Engineer: The target is a bacterial deoxyuridine 5'-triphosphate nucleotidohydrolase: MPHYASAGAAGADLRARLEGPVVLQPGERVMIGTGVRLEIPLGYEGQVRPRSGLAVRQGITVLNSPGTIDSDYRGEVRVPLINLGSEPVTIEPRMRIAQLVITPVPTIVFVPETEISRTDRGDGGFGSTGLR

The starting design is an 88-residue minibinder: DILERSLLSSLKRYVKGKDVDLKELEKLVKKITKKLKEYNAVPALVWFDGELYILPFRPFGMKKHSEEKEIEFEKEFEKLKKKILDLV

A model of the two together, with the target as the first chain:
């Protein structure tokens, strides 16, 4: 059962739906079900994000973070975990493995252009600004 | 009101084929949706172990009210949620 950890928390906890513990070796990934299905209002999406404590202490993150859940998705919420740490990590049944955040989905309009406008960043891509 | 229509549509699908007072359901959905909007929250239906839950989510980045008002919201939301879930 998802919960907000406290008033003002950014998201609700998602817990592992497992019949028994699963050991995740360094570099391994595993799809973990939650047993949760959602109906999210139109105009919003769900996002499956890593738990900060799990990431910092054990190197576990959500492989496809932020794991988008469209408002029309009715399947089980499943979490692809990856162990980027150096030690094996055990995922226990009902362990909190991720958080669920609801966010508005902005509408964008794609406009065809024959030439893209120039910027200081140009065609530099990720991380190019501020490193020159 | 898109949130009211969305929640009502979902609950109507849930109770399809059951003997449920739809006028009372519409009234309660209007009330809970109004309360959610006052507190910058949206409803999500959650299904777990064959049970239905209605959770209030505050979209990421939205401001919360004072602690006193947040406690009041939670109390009133839970009352309306219980009435809806008892009805369905």
């Amino acid at each position: 059962m998802p919960h907000y950890a406290s008033a003002g928390a950014a998201g609700a906890d998602l817990r592992a739906r497992l019949e028994g513990p699963v050991v995740l070796q360094p570099g391994e990934r595993v799809m973990i079900g939650t047993g949760v299905r959602l109906e999210i209002p139109l105009g919003y999406e769900g996002q499956v994000r890593p738990r900060s404590g799990l990431a910092v202490r054990q190197g576990i993150t959500v492989l496809n973070s932020p794991g988008t859940i469209d408002s029309d998705y009715r399947g089980e919420v499943r979490v692809p975990l990856i162990n980027l740490g150096s030690e094996p990590v055990t995922i226990e049944p009902r362990m909190r493995i991720a958080q669920l955040v609801i966010t508005p989905v902005p509408t964008i309009v794609f406009v065809p252009e024959t030439e893209i406008s120039r910027t200081d960043r140009g065609d530099g891509g990720f991380g190019s600004t501020g490193l020159r | 009101d898109i949130l009211e229509r969305s929640l009502l549509s979902s609950l109507k699908r849930y109770v399809k084929g059951k003997d449920v007072d739809l006028k009372e359901l519409e009234k309660l959905v209007k009330k809970i949706t109004k309360k959610l909007k006052e507190y910058n929250a949206v409803p999500a239906l959650v299904w777990f172990d064959g049970e239905l839950y209605i959770l209030p989510f505050r979209p990421f980045g939205m401001k919360k009210h004072s602690e006193e008002k947040e406690i009041e919201f939670e109390k009133e939301f839970e009352k309306l949620k219980k009435k809806i879930l008892d009805l369905v």

How does it sit?

Analyst: Every structure and outcome here is a computed prediction, not a measurement. The binder's first strand pairs with the target's backbone at Arg37 and Glu39, and its first helix also reaches Glu39. On its second strand, Phe57 meets a hydrophobic patch, and the following loop hydrogen-bonds to target Ile102. Each mutant is built on the best design so far, the incumbent.

Engineer: Binder Phe57 touches target Tyr4, Ala12, Leu100 and Ile102. Does Phe57Tyr improve binding?

Analyst: No, a predicted regression. Tyrosine hydrogen-bonds to the target's Ile102 backbone but trades Tyr4, Ala12 and Leu100 for Ala9 and Val101. Satisfying the hydroxyl may pull the ring off its patch.

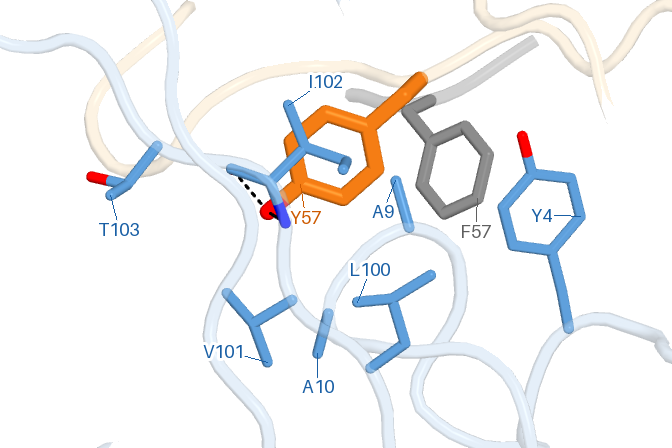
Phe57Tyr, old side chain gray and new orange, with target residues including Tyr4, Leu100 and Ile102 in blue. The close-ups each come from a single predicted structure, whose polar contacts are dashed; a bond that most other predictions lack is treated as absent in the text.

Engineer: Binder Arg13, on the helix, forms a salt bridge with target Glu39 near the like-charged Arg74. Tell me what Arg13His does to affinity, together with Phe57Val at that hydrophobic patch.

Analyst: Lowers it, in the prediction. His13 has no stable partner, and Val57 reaches only target Ile102. Valine may be too small for the patch, though this pair doesn't separate the edits.

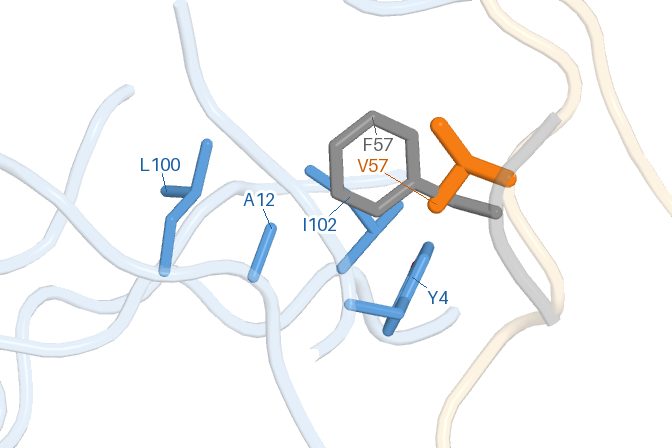
Phe57Val beside target Tyr4, Ala12, Leu100 and Ile102.

Engineer: Binder Leu55, on the second strand, lies against target Met1 and Pro2. How does Leu55Phe, again with Arg13His, change affinity?

Analyst: It is expected to stay unchanged. His13 again loses the salt bridge. Phe55 touches target Pro2, Tyr4 and Ala12 while binder Phe57 gives up Ala12, so packing may simply be redistributed.

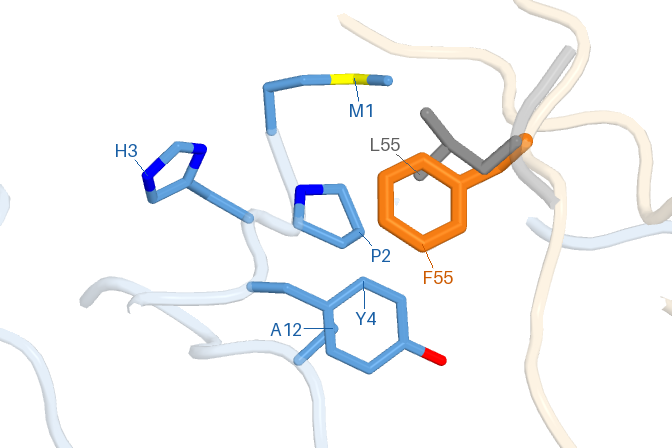
Leu55Phe near target Met1, Pro2, Tyr4 and Ala12.

Engineer: Binder Asp49, in a loop, forms a salt bridge with target Arg17. I'm deciding whether to order Asp49Trp. Better or worse than the incumbent?

Analyst: Far worse; predicted binding drops sharply. No reliable bound arrangement emerges, so contacts can't explain it. A bulky hydrophobe may suit this loop poorly.

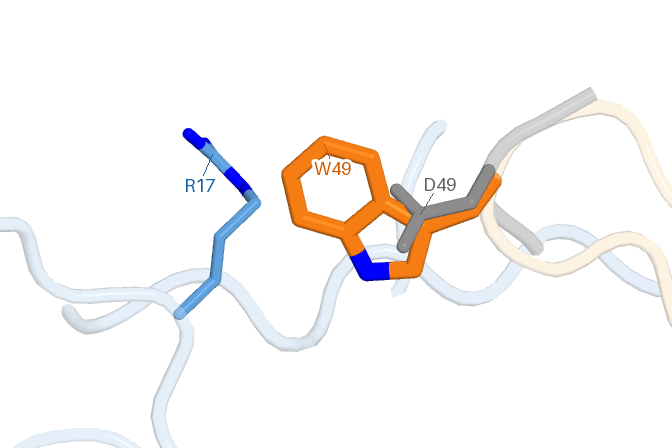
Asp49Trp with target Arg17.

Engineer: Binder Trp47, on the first strand, rests on target Arg37 and pairs with its backbone. How would you categorise Trp47Tyr?

Analyst: Affinity-enhancing, as modelled, and it joins the incumbent. Tyrosine keeps both interactions and adds packing and a hydrogen bond with target Glu39. Its hydroxyl plausibly suits this charged strand surface.

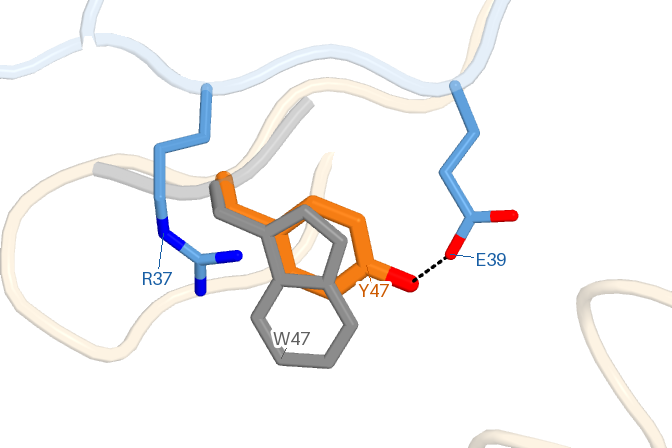
Trp47Tyr beside target Arg37 and Glu39.

Engineer: Binder Ser10 hydrogen-bonds from the helix to target Glu39. Is Ser10Asn an improvement?

Analyst: No, a computed regression. Asparagine touches Glu39 without the hydrogen bond, perhaps because it is too long to place its donor properly.

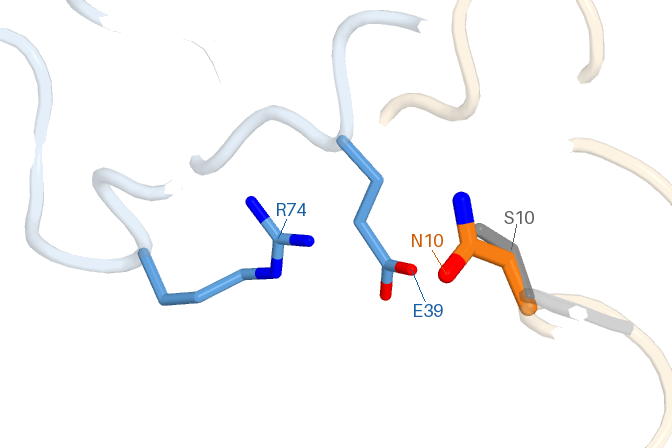
Ser10Asn near target Glu39 and Arg74.

Engineer: Binder Val42, on the first strand, meets target Tyr44, while loop residue Phe60 grazes target Arg49, Ile102 and Thr103. What does Val42Arg with Phe60Met do to affinity?

Analyst: Lowers predicted affinity greatly. Arg42 still meets Tyr44, Met60 skims target Thr103 and Pro104, and the binder's helix loses contacts with target Pro41 and Tyr44. The binder seems to shift, but neither edit can be singled out.

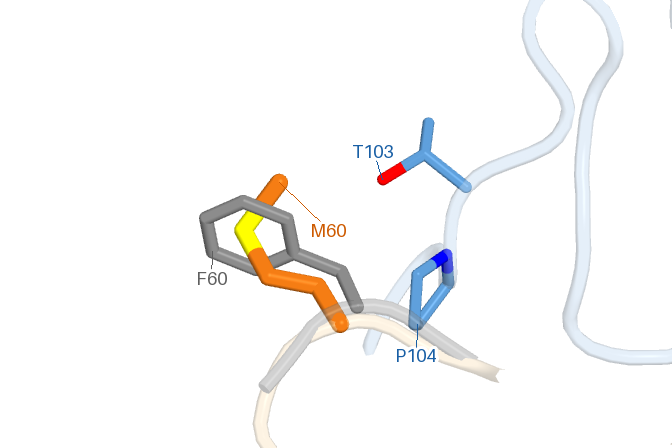
Phe60Met near target Thr103 and Pro104, with the old binder laid onto the new pose.

Engineer: On the binder's first strand, Pro43 brushes target Pro41, and Val46 contacts target Pro2 and Leu38. How do Pro43Trp and Val46Ile change affinity?

Analyst: The prediction leaves it about level. Trp43 spreads over target Glu39, Ile40 and Pro41, while Ile46 exchanges Leu38 for Val36. Binder Leu3 loses target Tyr44, so gains and losses may cancel.

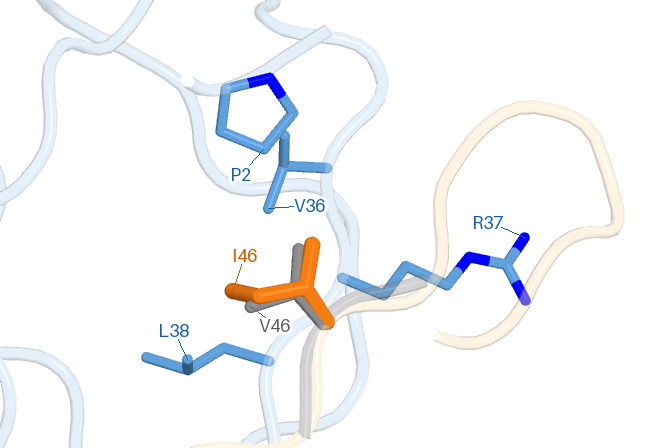
Val46Ile among target Pro2, Val36, Arg37 and Leu38.

Engineer: Binder Ile2, on the helix, leans on target Leu42, and Asp49 has its bridge to target Arg17. Would Ile2Gln with Asp49Leu bind better or worse?

Analyst: Worse; modelled binding drops. Gln2 hardly reaches Leu42, and Leu49 loses the bridge and only grazes target Gly35. Either lost helix packing or a greasier loop could be responsible.

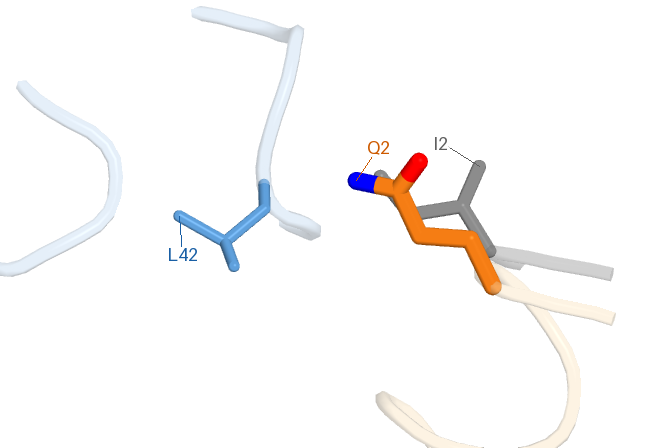
Ile2Gln beside target Leu42.

Engineer: Binder Ala44, on the first strand, makes only glancing contact with target Glu39. Categorise Ala44Val.

Analyst: Affinity-enhancing in the prediction, so it is carried forward with Tyr47. Valine reaches target Ile102, and binder Val42 and Pro59 gain contacts too. It probably fills a hydrophobic gap, and its branched shape favors strands.

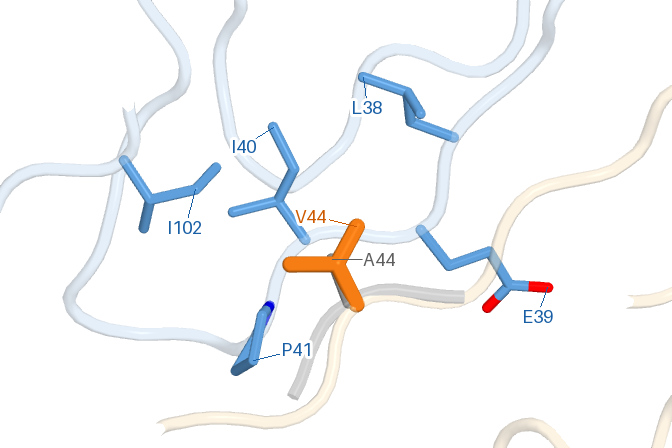
Ala44Val near target Leu38, Glu39 and Ile102.

Engineer: Binder loop residue Arg58 pairs with the backbone of target Gly8 and Ala9, and its side chain also engages Gly8. Does Arg58Phe improve binding?

Analyst: No; predicted binding is neither better nor worse. Phenylalanine loses those bonds and just brushes target Tyr4 and Ile102, suggesting that this loop contact contributes little.

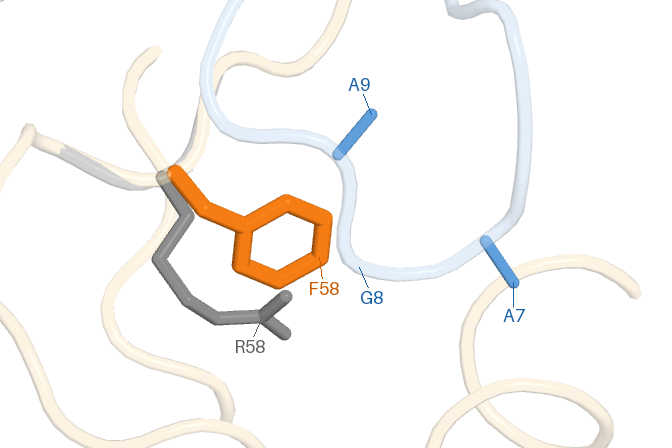
Arg58Phe with target Ala7, Gly8 and Ala9.

Engineer: Binder Phe48, on the first strand, touches target Met1, Arg17, Gly35 and Val36. Tell me what Phe48Tyr does to affinity.

Analyst: Leaves it about unchanged, as computed. Tyrosine keeps all those partners except Arg17, so the shared ring likely does the work.

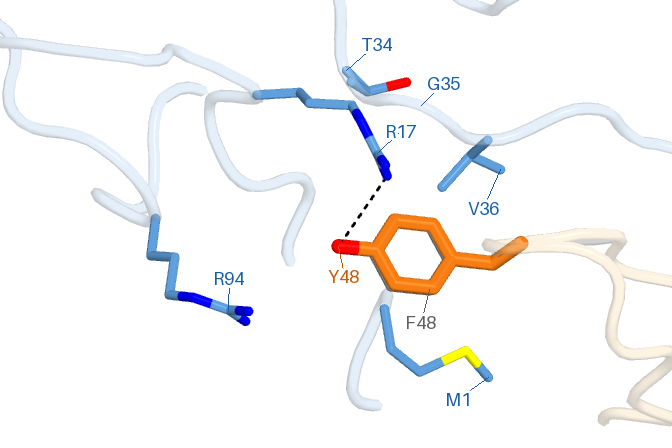
Phe48Tyr among target Met1, Arg17, Gly35 and Val36.

Engineer: Binder Phe57 sits on its original patch, and Phe60 pairs with target Ile102's backbone. How does Phe57Met with Phe60Tyr change affinity?

Analyst: Little change is expected. Met57 retains target Tyr4, Leu100 and Ile102, while Tyr60 keeps the backbone bond and adds target Ala10 and Val101. Flexible, nonpolar methionine may stand in for the ring, though the edits could offset each other.

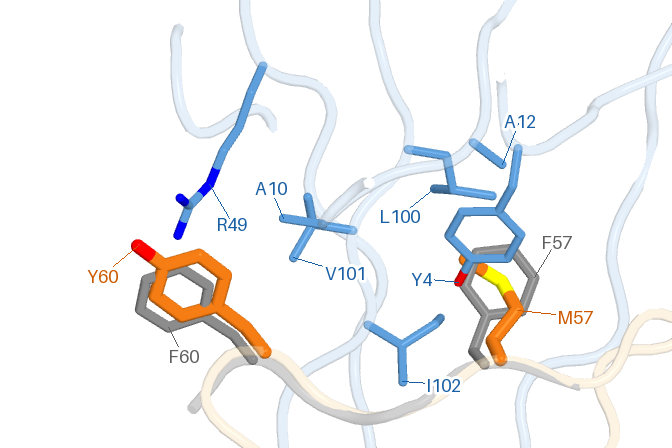
Phe57Met and Phe60Tyr near target Tyr4, Ala10, Leu100, Val101 and Ile102.

Engineer: Binder Arg13 still bridges to target Glu39. If I order Arg13Ala, should I expect better or worse binding?

Analyst: Neither; it is predicted to be about the same. Alanine makes no lasting contact. Arginine's attraction to Glu39 may be offset by repulsion from target Arg74.

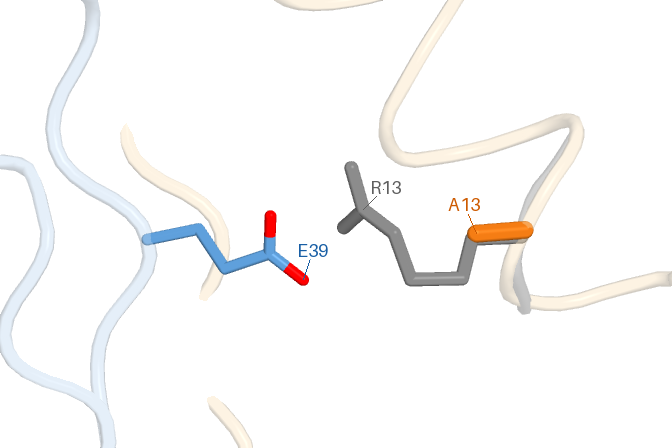
Arg13Ala with target Glu39.

Engineer: Binder Leu45, on the first strand, covers target Glu39 and pairs with its backbone. Pro56, on the second, touches target Ala7 and shares a backbone bond with Gly8. Categorise Leu45Gln with Pro56Leu.

Analyst: Strongly affinity-reducing, by prediction. The binder can't be placed reliably, so there are no contacts to interpret. Either edit might unsettle the backbone pairing.

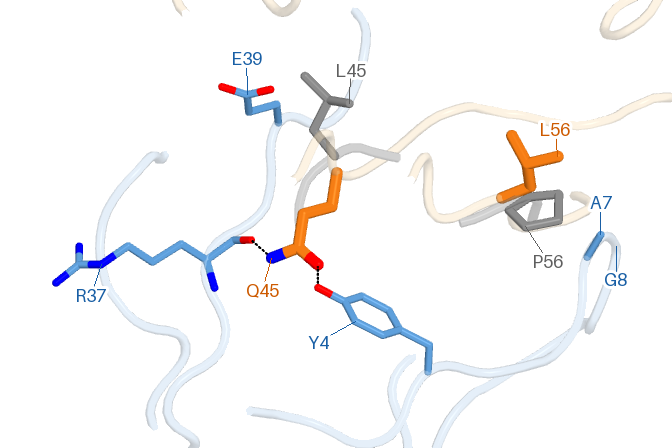
Leu45Gln and Pro56Leu with target Ala7, Gly8, Arg37 and Glu39.

Engineer: Binder Asp49 still pairs with target Arg17. With Tyr47 and Val44 in place, is Asp49Trp an improvement?

Analyst: No, again a predicted regression, though less severe. Tryptophan only skims target Gly35, apparently giving up a charged partner for almost no burial.

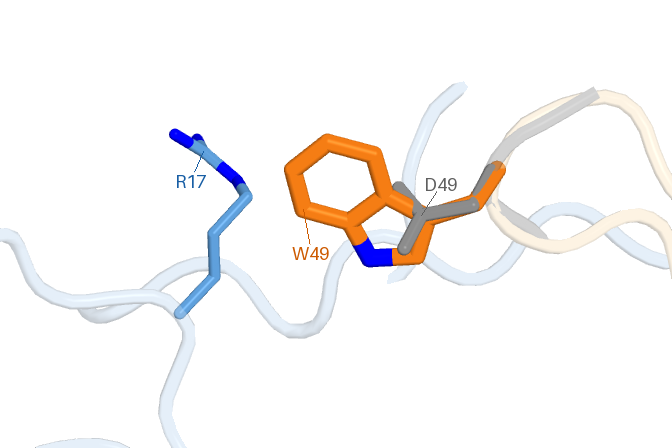
Asp49Trp beside target Arg17.

Engineer: Binder Leu45 lies on target Glu39, and Val46 on target Pro2 and Leu38. What do Leu45Asn and Val46Trp do to affinity?

Analyst: Lower it, as modelled. Yet Asn45 adds a hydrogen bond to Glu39, and Trp46 adds target Ala12, Leu14, Val36 and Leu100. Those gains don't explain the result. Binder Ser6 and Val42 lose target Pro41, so crowding is possible, as is asparagine's poor fit to strands.

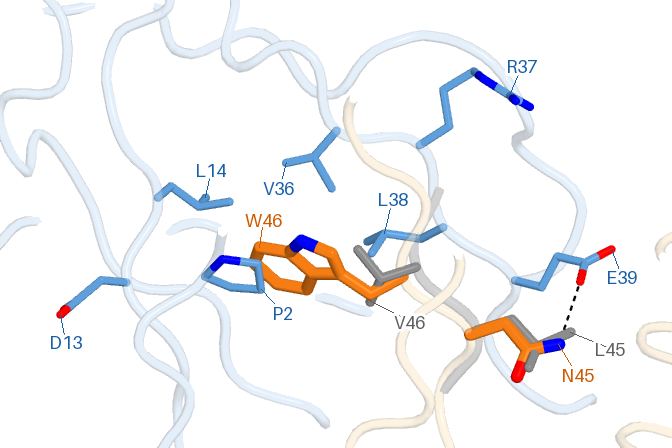
Val46Trp and Leu45Asn near target Pro2, Leu14, Val36, Leu38 and Glu39.

Engineer: Binder Pro43 lightly contacts target Glu39 and Pro41. How does Pro43Phe change affinity?

Analyst: Predicted affinity stays about the same. Phenylalanine settles against Pro41 as binder Val42 leaves it, possibly an even trade.

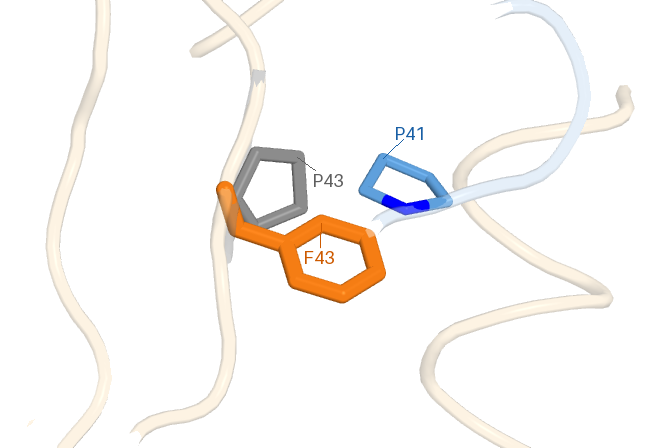
Pro43Phe beside target Pro41.

Engineer: Binder Ala41, in a loop, has no regular target partner, and Leu55 now touches target Tyr4. Would Ala41Lys with Leu55Lys bind better or worse?

Analyst: Better; predicted binding improves, and both edits join the incumbent. Neither lysine holds a target contact, binder Asp49 loses its salt bridge, and Arg58 loses side-chain contact with target Gly8. The contacts don't explain the gain, and neither edit can take sole credit.

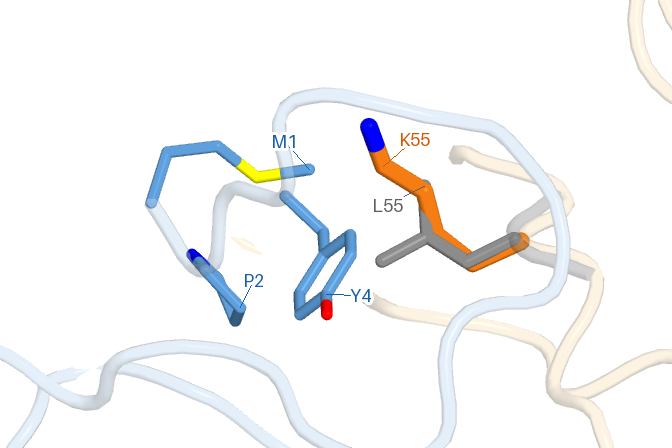
Leu55Lys with target Met1, Pro2 and Tyr4.

Engineer: Which design ranks best overall?

Analyst: The one carrying Ala41Lys, Ala44Val, Trp47Tyr and Leu55Lys. Its interface is confidently modelled, and it is predicted to bind far better than the start: DILERSLLSSLKRYVKGKDVDLKELEKLVKKITKKLKEYNKVPVLVYFDGELYIKPFRPFGMKKHSEEKEIEFEKEFEKLKKKILDLV

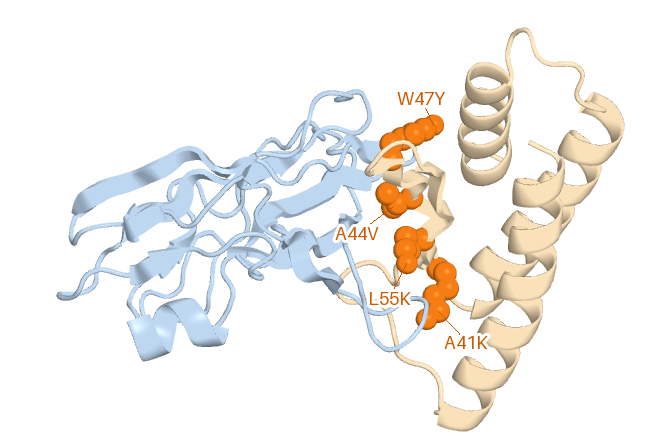
The final complex, target pale blue and binder pale orange, with side chains that differ from the start as orange spheres.

Engineer: What does this target want from a binder?

Analyst: The predictions favor backbone pairing from binder positions 45, 47 and 60 to target Glu39, Arg37 and Ile102. Around Glu39 they favor well-placed hydroxyls, from binder Ser10 and Tyr47, while Arg13's salt bridge appears dispensable. Against target Leu38, Leu100 and Ile102 they favor fitted nonpolar side chains: valines at binder 44 and 46, and phenylalanine at 57, with methionine tolerated alongside Tyr60. Either phenylalanine or tyrosine serves at 48, and lysines at 41 and 55 help as a pair, for unclear reasons.

They disfavor tyrosine at binder 57, asparagine at 10 and tryptophan at 49, even though the best design lacks that position's salt bridge. Polar replacements at 45, valine at 57 and Arg42 with Met60 also fare badly, though only paired edits test them. Extra contact alone, as from large rings at 43, brings no predicted gain.